# Tuning a minibinder against a DNA repair methyltransferase

The target is methylated-DNA--protein-cysteine methyltransferase from Caldicellulosiruptor, possibly a single domain of it. Proteins of this family repair DNA by moving an alkyl group from a damaged base onto one of their own cysteines.

Target sequence: MKISIGYLLSPLGLIKIVGQDDSVVSVEFVSHKDEDEVISPVVKEAILQLEEYFEGKRTTFELKLQLQGTEFQKRVWNELIKVPFGSVISYRELAKKVGKPQGARAVGNAVGKNPAVIIVPCHRVVKSDGTLGGYSAGIHKKMWLLEHEKITF

The starting minibinder, 92 residues long: SVLEFARAGFRSFTREELEEIQREVQEAARKGDKKRLREIRKRFARELRRRAEKKGARLEPKEEAFFRKEVRVILLMFQRGLEEELIDFFYN

The site centers on a target helix that displays H140, M143, W144, E147 and H148, a mix of rings, nonpolar surface and negative charge. Around it lie the target's F54, its terminal F153 and a loop carrying P11, L12 and G13. The binder meets this surface mainly through helix 4, with additions from helices 1 and 5.

All structures and outcomes here are computed predictions, not laboratory measurements. Each design is compared with the parent, meaning the best design up to that point, and every replacement is in the binder.

## 1. L3->W

With L3->W in helix 1, computed binding goes down. Leucine rests against target P11 and L12, whereas tryptophan shifts to L12 and G13. Farther off, binder L76 loses touch with target E147 and binder R80 with target M143, although other contacts form. The bulky ring may nudge the whole binder into a poorer fit. The parent keeps L3.

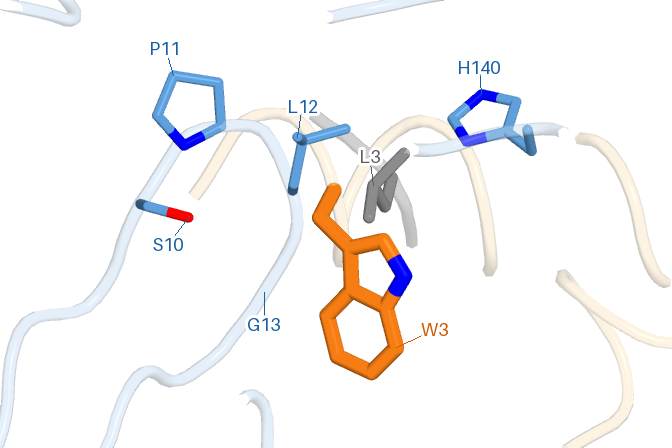
L3->W beside target S10, P11, L12 and G13, with the old side chain in gray, the new one in orange and target residues in blue. Each close-up shows one of several predicted models, with close polar atoms joined by dashes; only those that persist from model to model count as bonds in the text.

## 2. E60->L

Replacing a loop glutamate, E60->L, leaves computed binding about where it was. Neither side chain makes lasting contact with the target, which probably explains why losing the charge matters so little. The replacement is not kept.

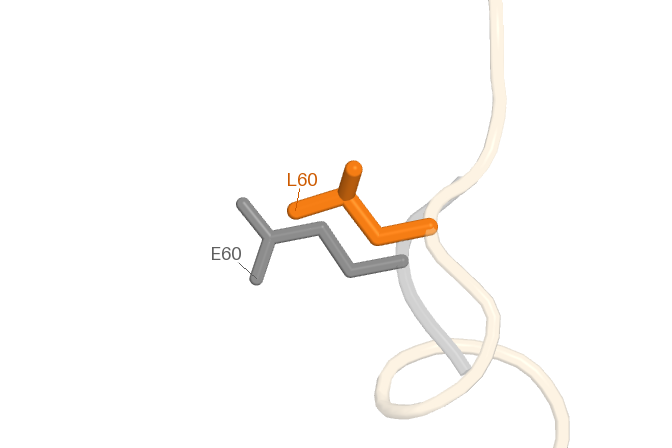
E60->L, with no target residue near enough to draw.

## 3. L76->K

The design carrying L76->K in helix 4 is expected to be a stronger binder. Leucine lies against target M143 and E147, offering only hydrocarbon to a charged neighbor. Lysine forms a salt bridge with E147 and also touches target F153. It plausibly suits this mixed spot because it has a positive tip on a long nonpolar stem.

Elsewhere, binder K69 reaches target E147 and binder E85 meets target I139, while binder L3 eases away from the target loop. This design becomes the parent.

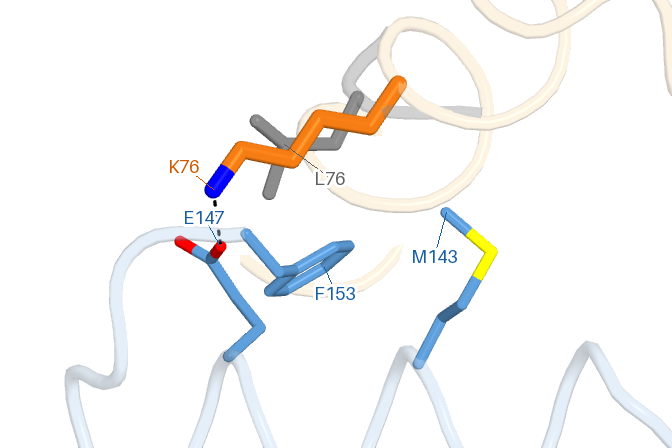
L76->K with target M143, E147 and F153.

## 4. E70->Y

Computed binding falls sharply with E70->Y in helix 4. Glutamate sits against target H140 and hydrogen bonds to it. Tyrosine gives that up, leaning on target W144 and bonding to the backbone of target P11. The new contacts do not compensate, perhaps because the ring is too large for this central position. E70 stays.

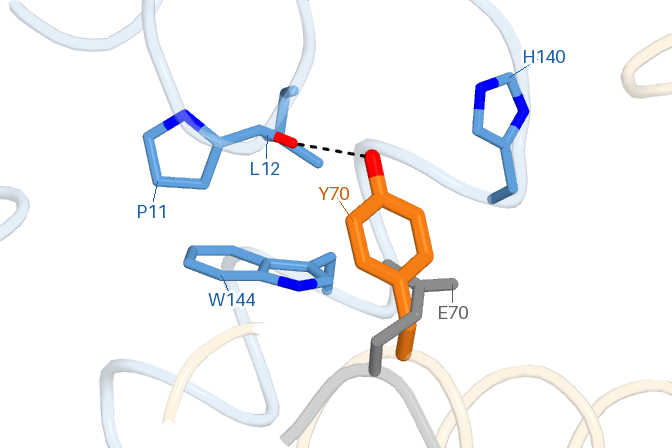
E70->Y among target P11, L12, H140 and W144.

## 5. K69->E and F89->W

Together, K69->E and F89->W are expected to make a much weaker binder. Glutamate at 69 retains lysine's contacts with target W144 and H148, including the hydrogen bond to H148, but no longer touches target E147. In helix 5, tryptophan keeps phenylalanine's contact with target H140, adds a hydrogen bond to it and reaches target K141.

An acid near E147 could be repelled, or the larger ring could crowd its surroundings. The pair cannot separate these explanations, and both replacements are dropped.

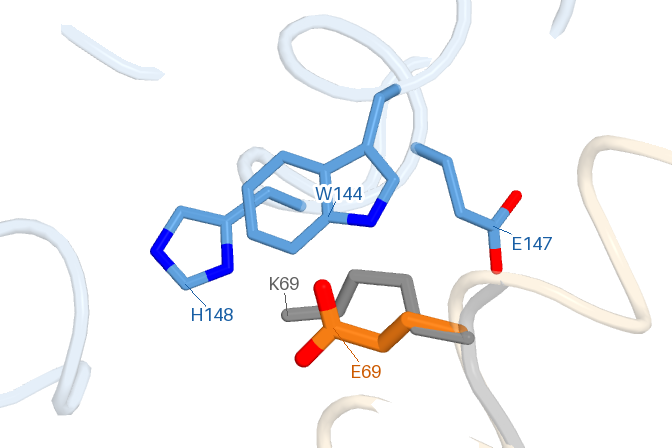
K69->E with target W144, E147 and H148.

## 6. E70->S and R80->N

Shortening two helix 4 side chains, E70->S and R80->N, makes little difference to computed binding. Serine trades glutamate's hydrogen bond to target H140 for one to target W144. Asparagine loses arginine's contacts with target L132 and F153, including a backbone hydrogen bond, while binder F90 comes to touch H140. Either the lost contacts are worth little or the new ones offset them. The parent is unchanged.

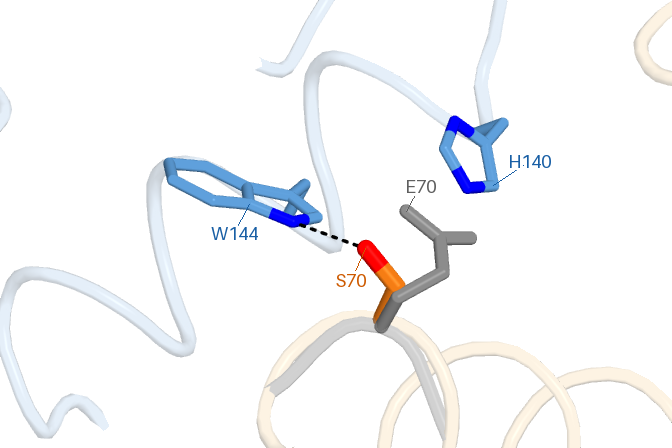
E70->S with target H140 and W144.

## 7. L3->F and R72->E

The pair L3->F and R72->E sends computed binding far down. Phenylalanine settles against target L12 and G13, which leucine only grazes in this parent. At 72, arginine's salt bridge with target E147 gives way to two negative charges close together. That repulsion is the likelier cause, but a ring at position 3 also fares poorly in design 1, so both may contribute. Neither is kept.

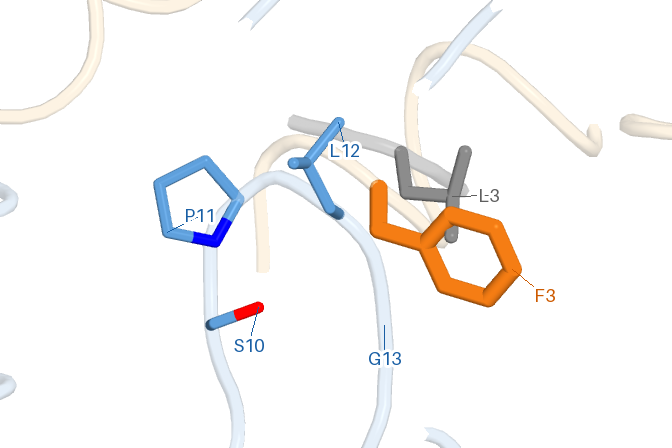
L3->F beside target S10, P11, L12 and G13.

## 8. M77->L

M77->L, in helix 4, is expected to give a weaker binder. Both side chains touch target H140 and M143, and the neighboring binder K76 shifts from target F153 to M143. These contacts do not clearly explain the loss. Flexible, unbranched methionine may simply fit the surface better, and it stays.

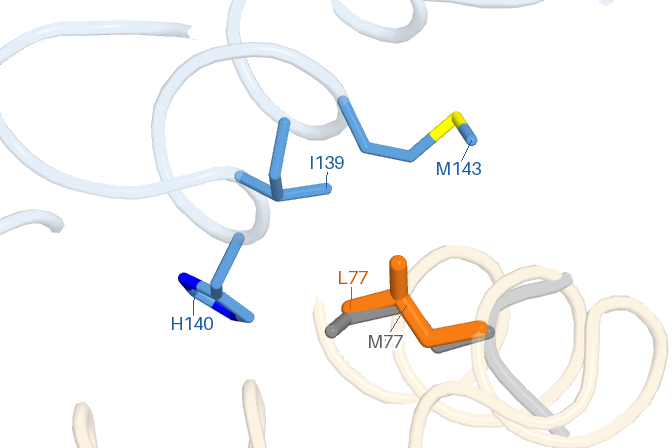
M77->L with target I139, H140 and M143.

## 9. E83->L

Computed binding goes up with E83->L in helix 5. Neither residue has a steady partner on the target, so direct contacts offer no explanation. Leucine favors helices and might help settle the binder's own fold, though that is conjecture. The new parent carries L76->K and E83->L.

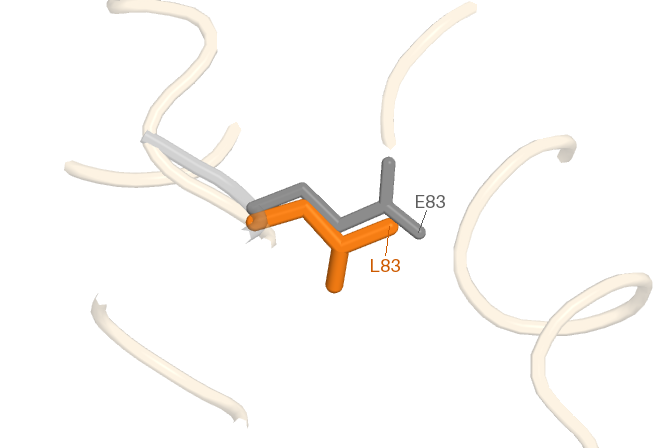
E83->L, with no target residue within drawing distance.

## 10. R72->N

After R72->N, computed binding is essentially level. The salt bridge to target E147 becomes a hydrogen bond to the same residue. A positive charge at 72 therefore seems dispensable, possibly because binder K76 already supplies one nearby. The parent retains R72.

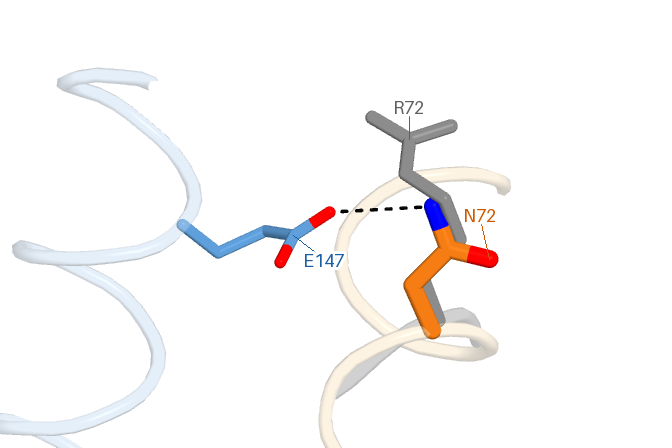
R72->N with target E147.

## 11. E60->L

E60->L returns on the updated parent, and computed binding again holds steady. As before, this loop position forms no persistent contact with the target as either glutamate or leucine. E60 remains.

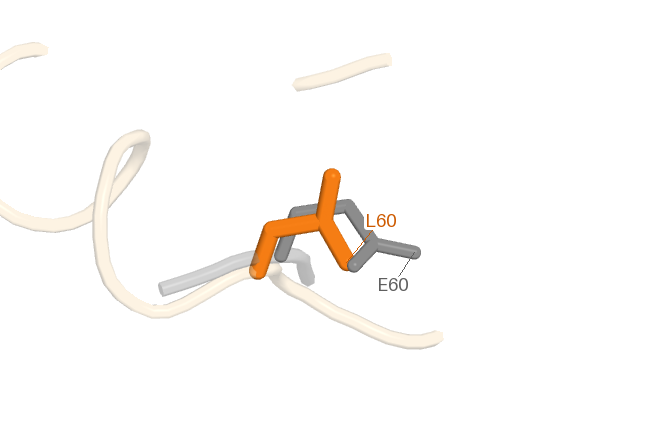
E60->L, with no target residue close enough to appear.

## 12. F66->V

The design with F66->V in helix 4 is expected to bind about as well as the parent. Phenylalanine spans target P11, F54 and W144, while valine reaches only P11. The ring's extra contacts apparently add little, and a smaller nonpolar group can serve. With no gain, F66 stays.

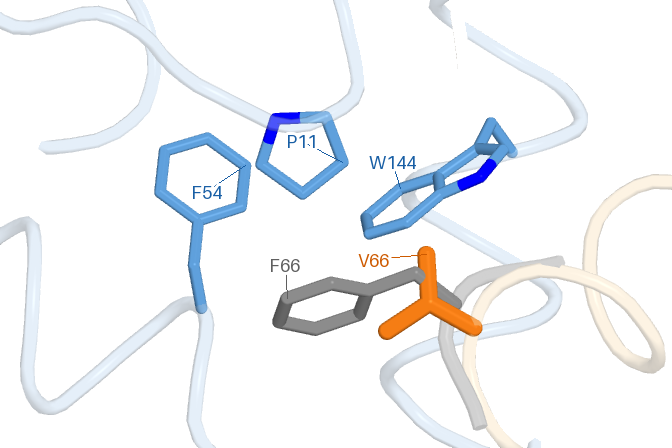
F66->V with target P11, F54 and W144.

## 13. M77->Y

A much weaker binder is expected from M77->Y. Tyrosine keeps methionine's contacts with target H140 and M143 and adds a hydrogen bond to H140. However, binder K76 loses its salt bridge with target E147, and binder R80 parts from target L132 and M143. New contacts from binder L3 and R72 do not make up for this.

The rigid ring may push this stretch of helix out of place. Taken with design 8, the result suggests that side chain shape matters at 77, so methionine remains.

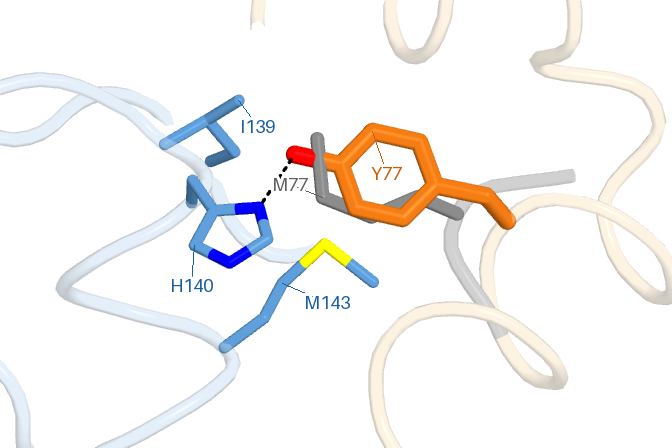
M77->Y with target I139, H140 and M143.

## 14. S1->L and L3->S

Combining S1->L and L3->S at the binder's N terminus brings computed binding down steeply. The new leucine rests on target L9, which serine only brushes. Position 3 goes from skimming target P11, L12 and G13 to skimming S10 and P11. Such small changes hardly account for so large a drop. L3 might support the binder's own fold, but neither replacement is tested alone. Both are discarded.

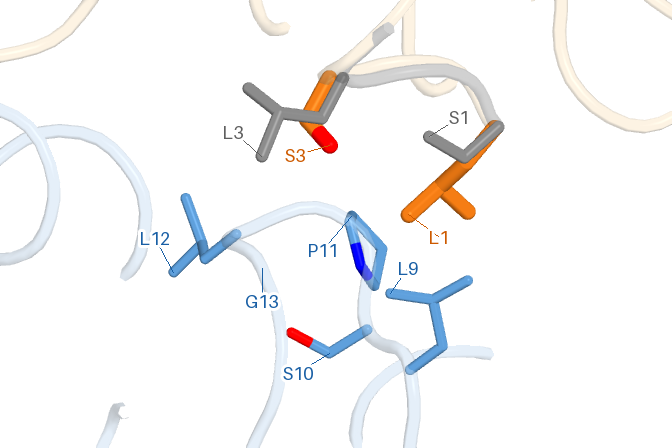
S1->L and L3->S beside target L9, S10, P11, L12 and G13.

## 15. A6->S and K69->I

With A6->S and K69->I, computed binding rises. Position 6, in helix 1, has no lasting target contact in either form. Isoleucine touches target W144, E147 and H148 as lysine does, but without the hydrogen bond to H148. Binder R72 goes from a salt bridge to simple contact with E147, and binder L82 leaves target I139.

A compact nonpolar side chain may suit the rings of W144 and H148 better than a charged one, although an indirect effect of serine cannot be excluded. Both replacements pass into the new parent.

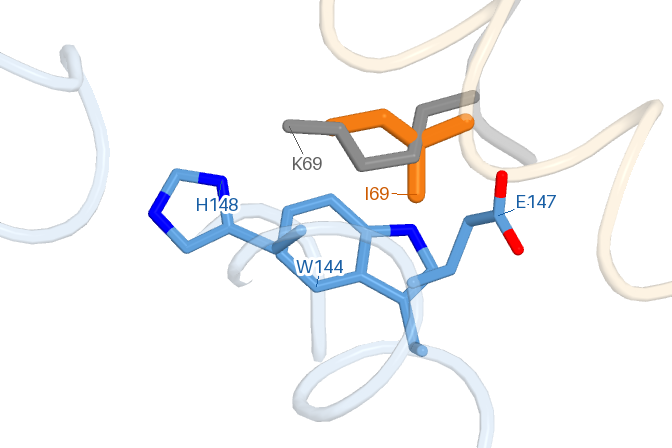
K69->I with target W144, E147 and H148.

## 16. I69->R and E85->G

The design bearing I69->R and E85->G is expected to be a far weaker binder. Arginine keeps isoleucine's neighbors and restores the hydrogen bond to target H148, and the salt bridge between binder R72 and target E147 returns. Glycine all but loses glutamate's contact with target I139.

Glycine tends to destabilize helices and may loosen helix 5, while a charge at 69 may undo the previous gain. The blame cannot be divided, and neither replacement is carried forward.

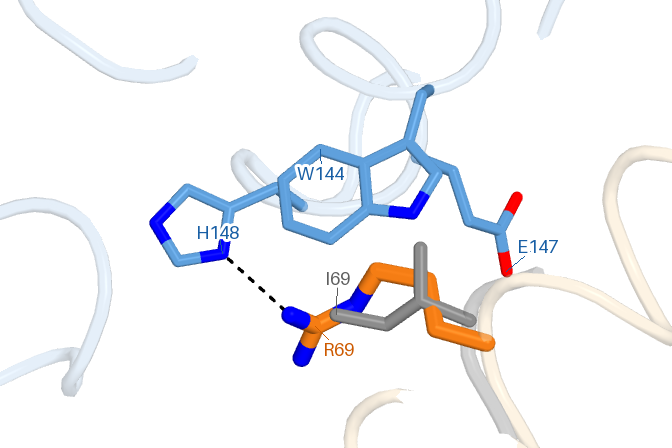
I69->R with target W144, E147 and H148.

## 17. F89->L

F89->L has no appreciable effect on computed binding. Leucine lies against target H140 just as phenylalanine does, suggesting that nonpolar contact is enough here without an aromatic ring. The parent keeps F89.

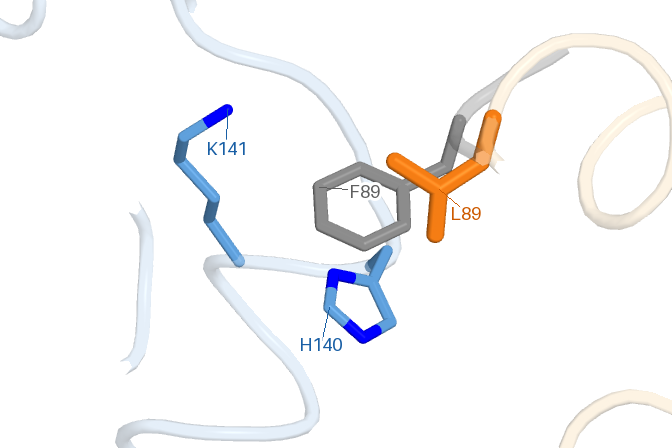
F89->L with target H140 and K141.

## The final design

The best overall is design 15, which carries A6->S, K69->I, L76->K and E83->L. It is expected to be a much stronger binder than the starting design, and its interface is predicted with confidence.

Final sequence: SVLEFSRAGFRSFTREELEEIQREVQEAARKGDKKRLREIRKRFARELRRRAEKKGARLEPKEEAFFRIEVRVILKMFQRGLLEELIDFFYN

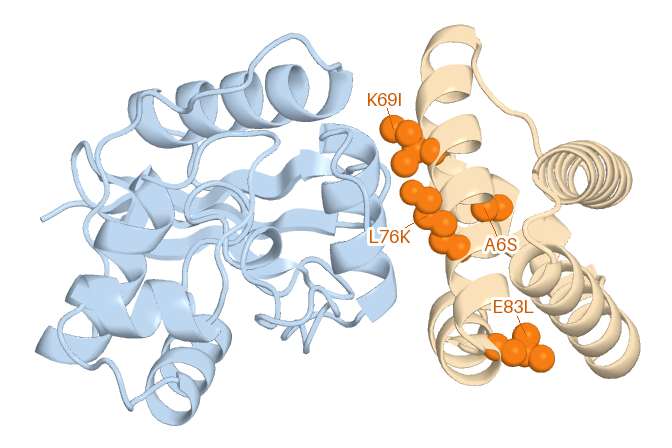
The final complex, with the target in pale blue, the binder in pale orange and side chains that differ from the start as orange spheres.

## What this target wants from a binder

The predictions favor a binder that lays helix 4 along the target helix running through H140 to H148. At the center, binder V73 touches target M143, W144 and E147, though no design varies it. Beside it, position 77 does better with flexible methionine than with leucine or tyrosine against target H140 and M143. Position 76 favors lysine over leucine, pairing with target E147 while touching F153. Isoleucine at 69 appears to suit target W144 and H148, with the caveat that this position only changes alongside others.

Binder E70 hydrogen bonds to target H140 and W144 in the final model, and a small polar serine is tolerated there when combined with R80->N. The edges are fairly forgiving: smaller nonpolar residues serve at 66 and 89, and a neutral hydrogen bonding residue serves at 72. Leucine at 83 improves computed binding without any steady target contact.

The predictions argue against tyrosine at 70 or 77, even when it brings a new hydrogen bond, and against tryptophan at 3. Less certainly, since the evidence comes from paired replacements, they also discourage serine at 3, glycine at 85, and acidic side chains at 69 or 72, close to the target's E147.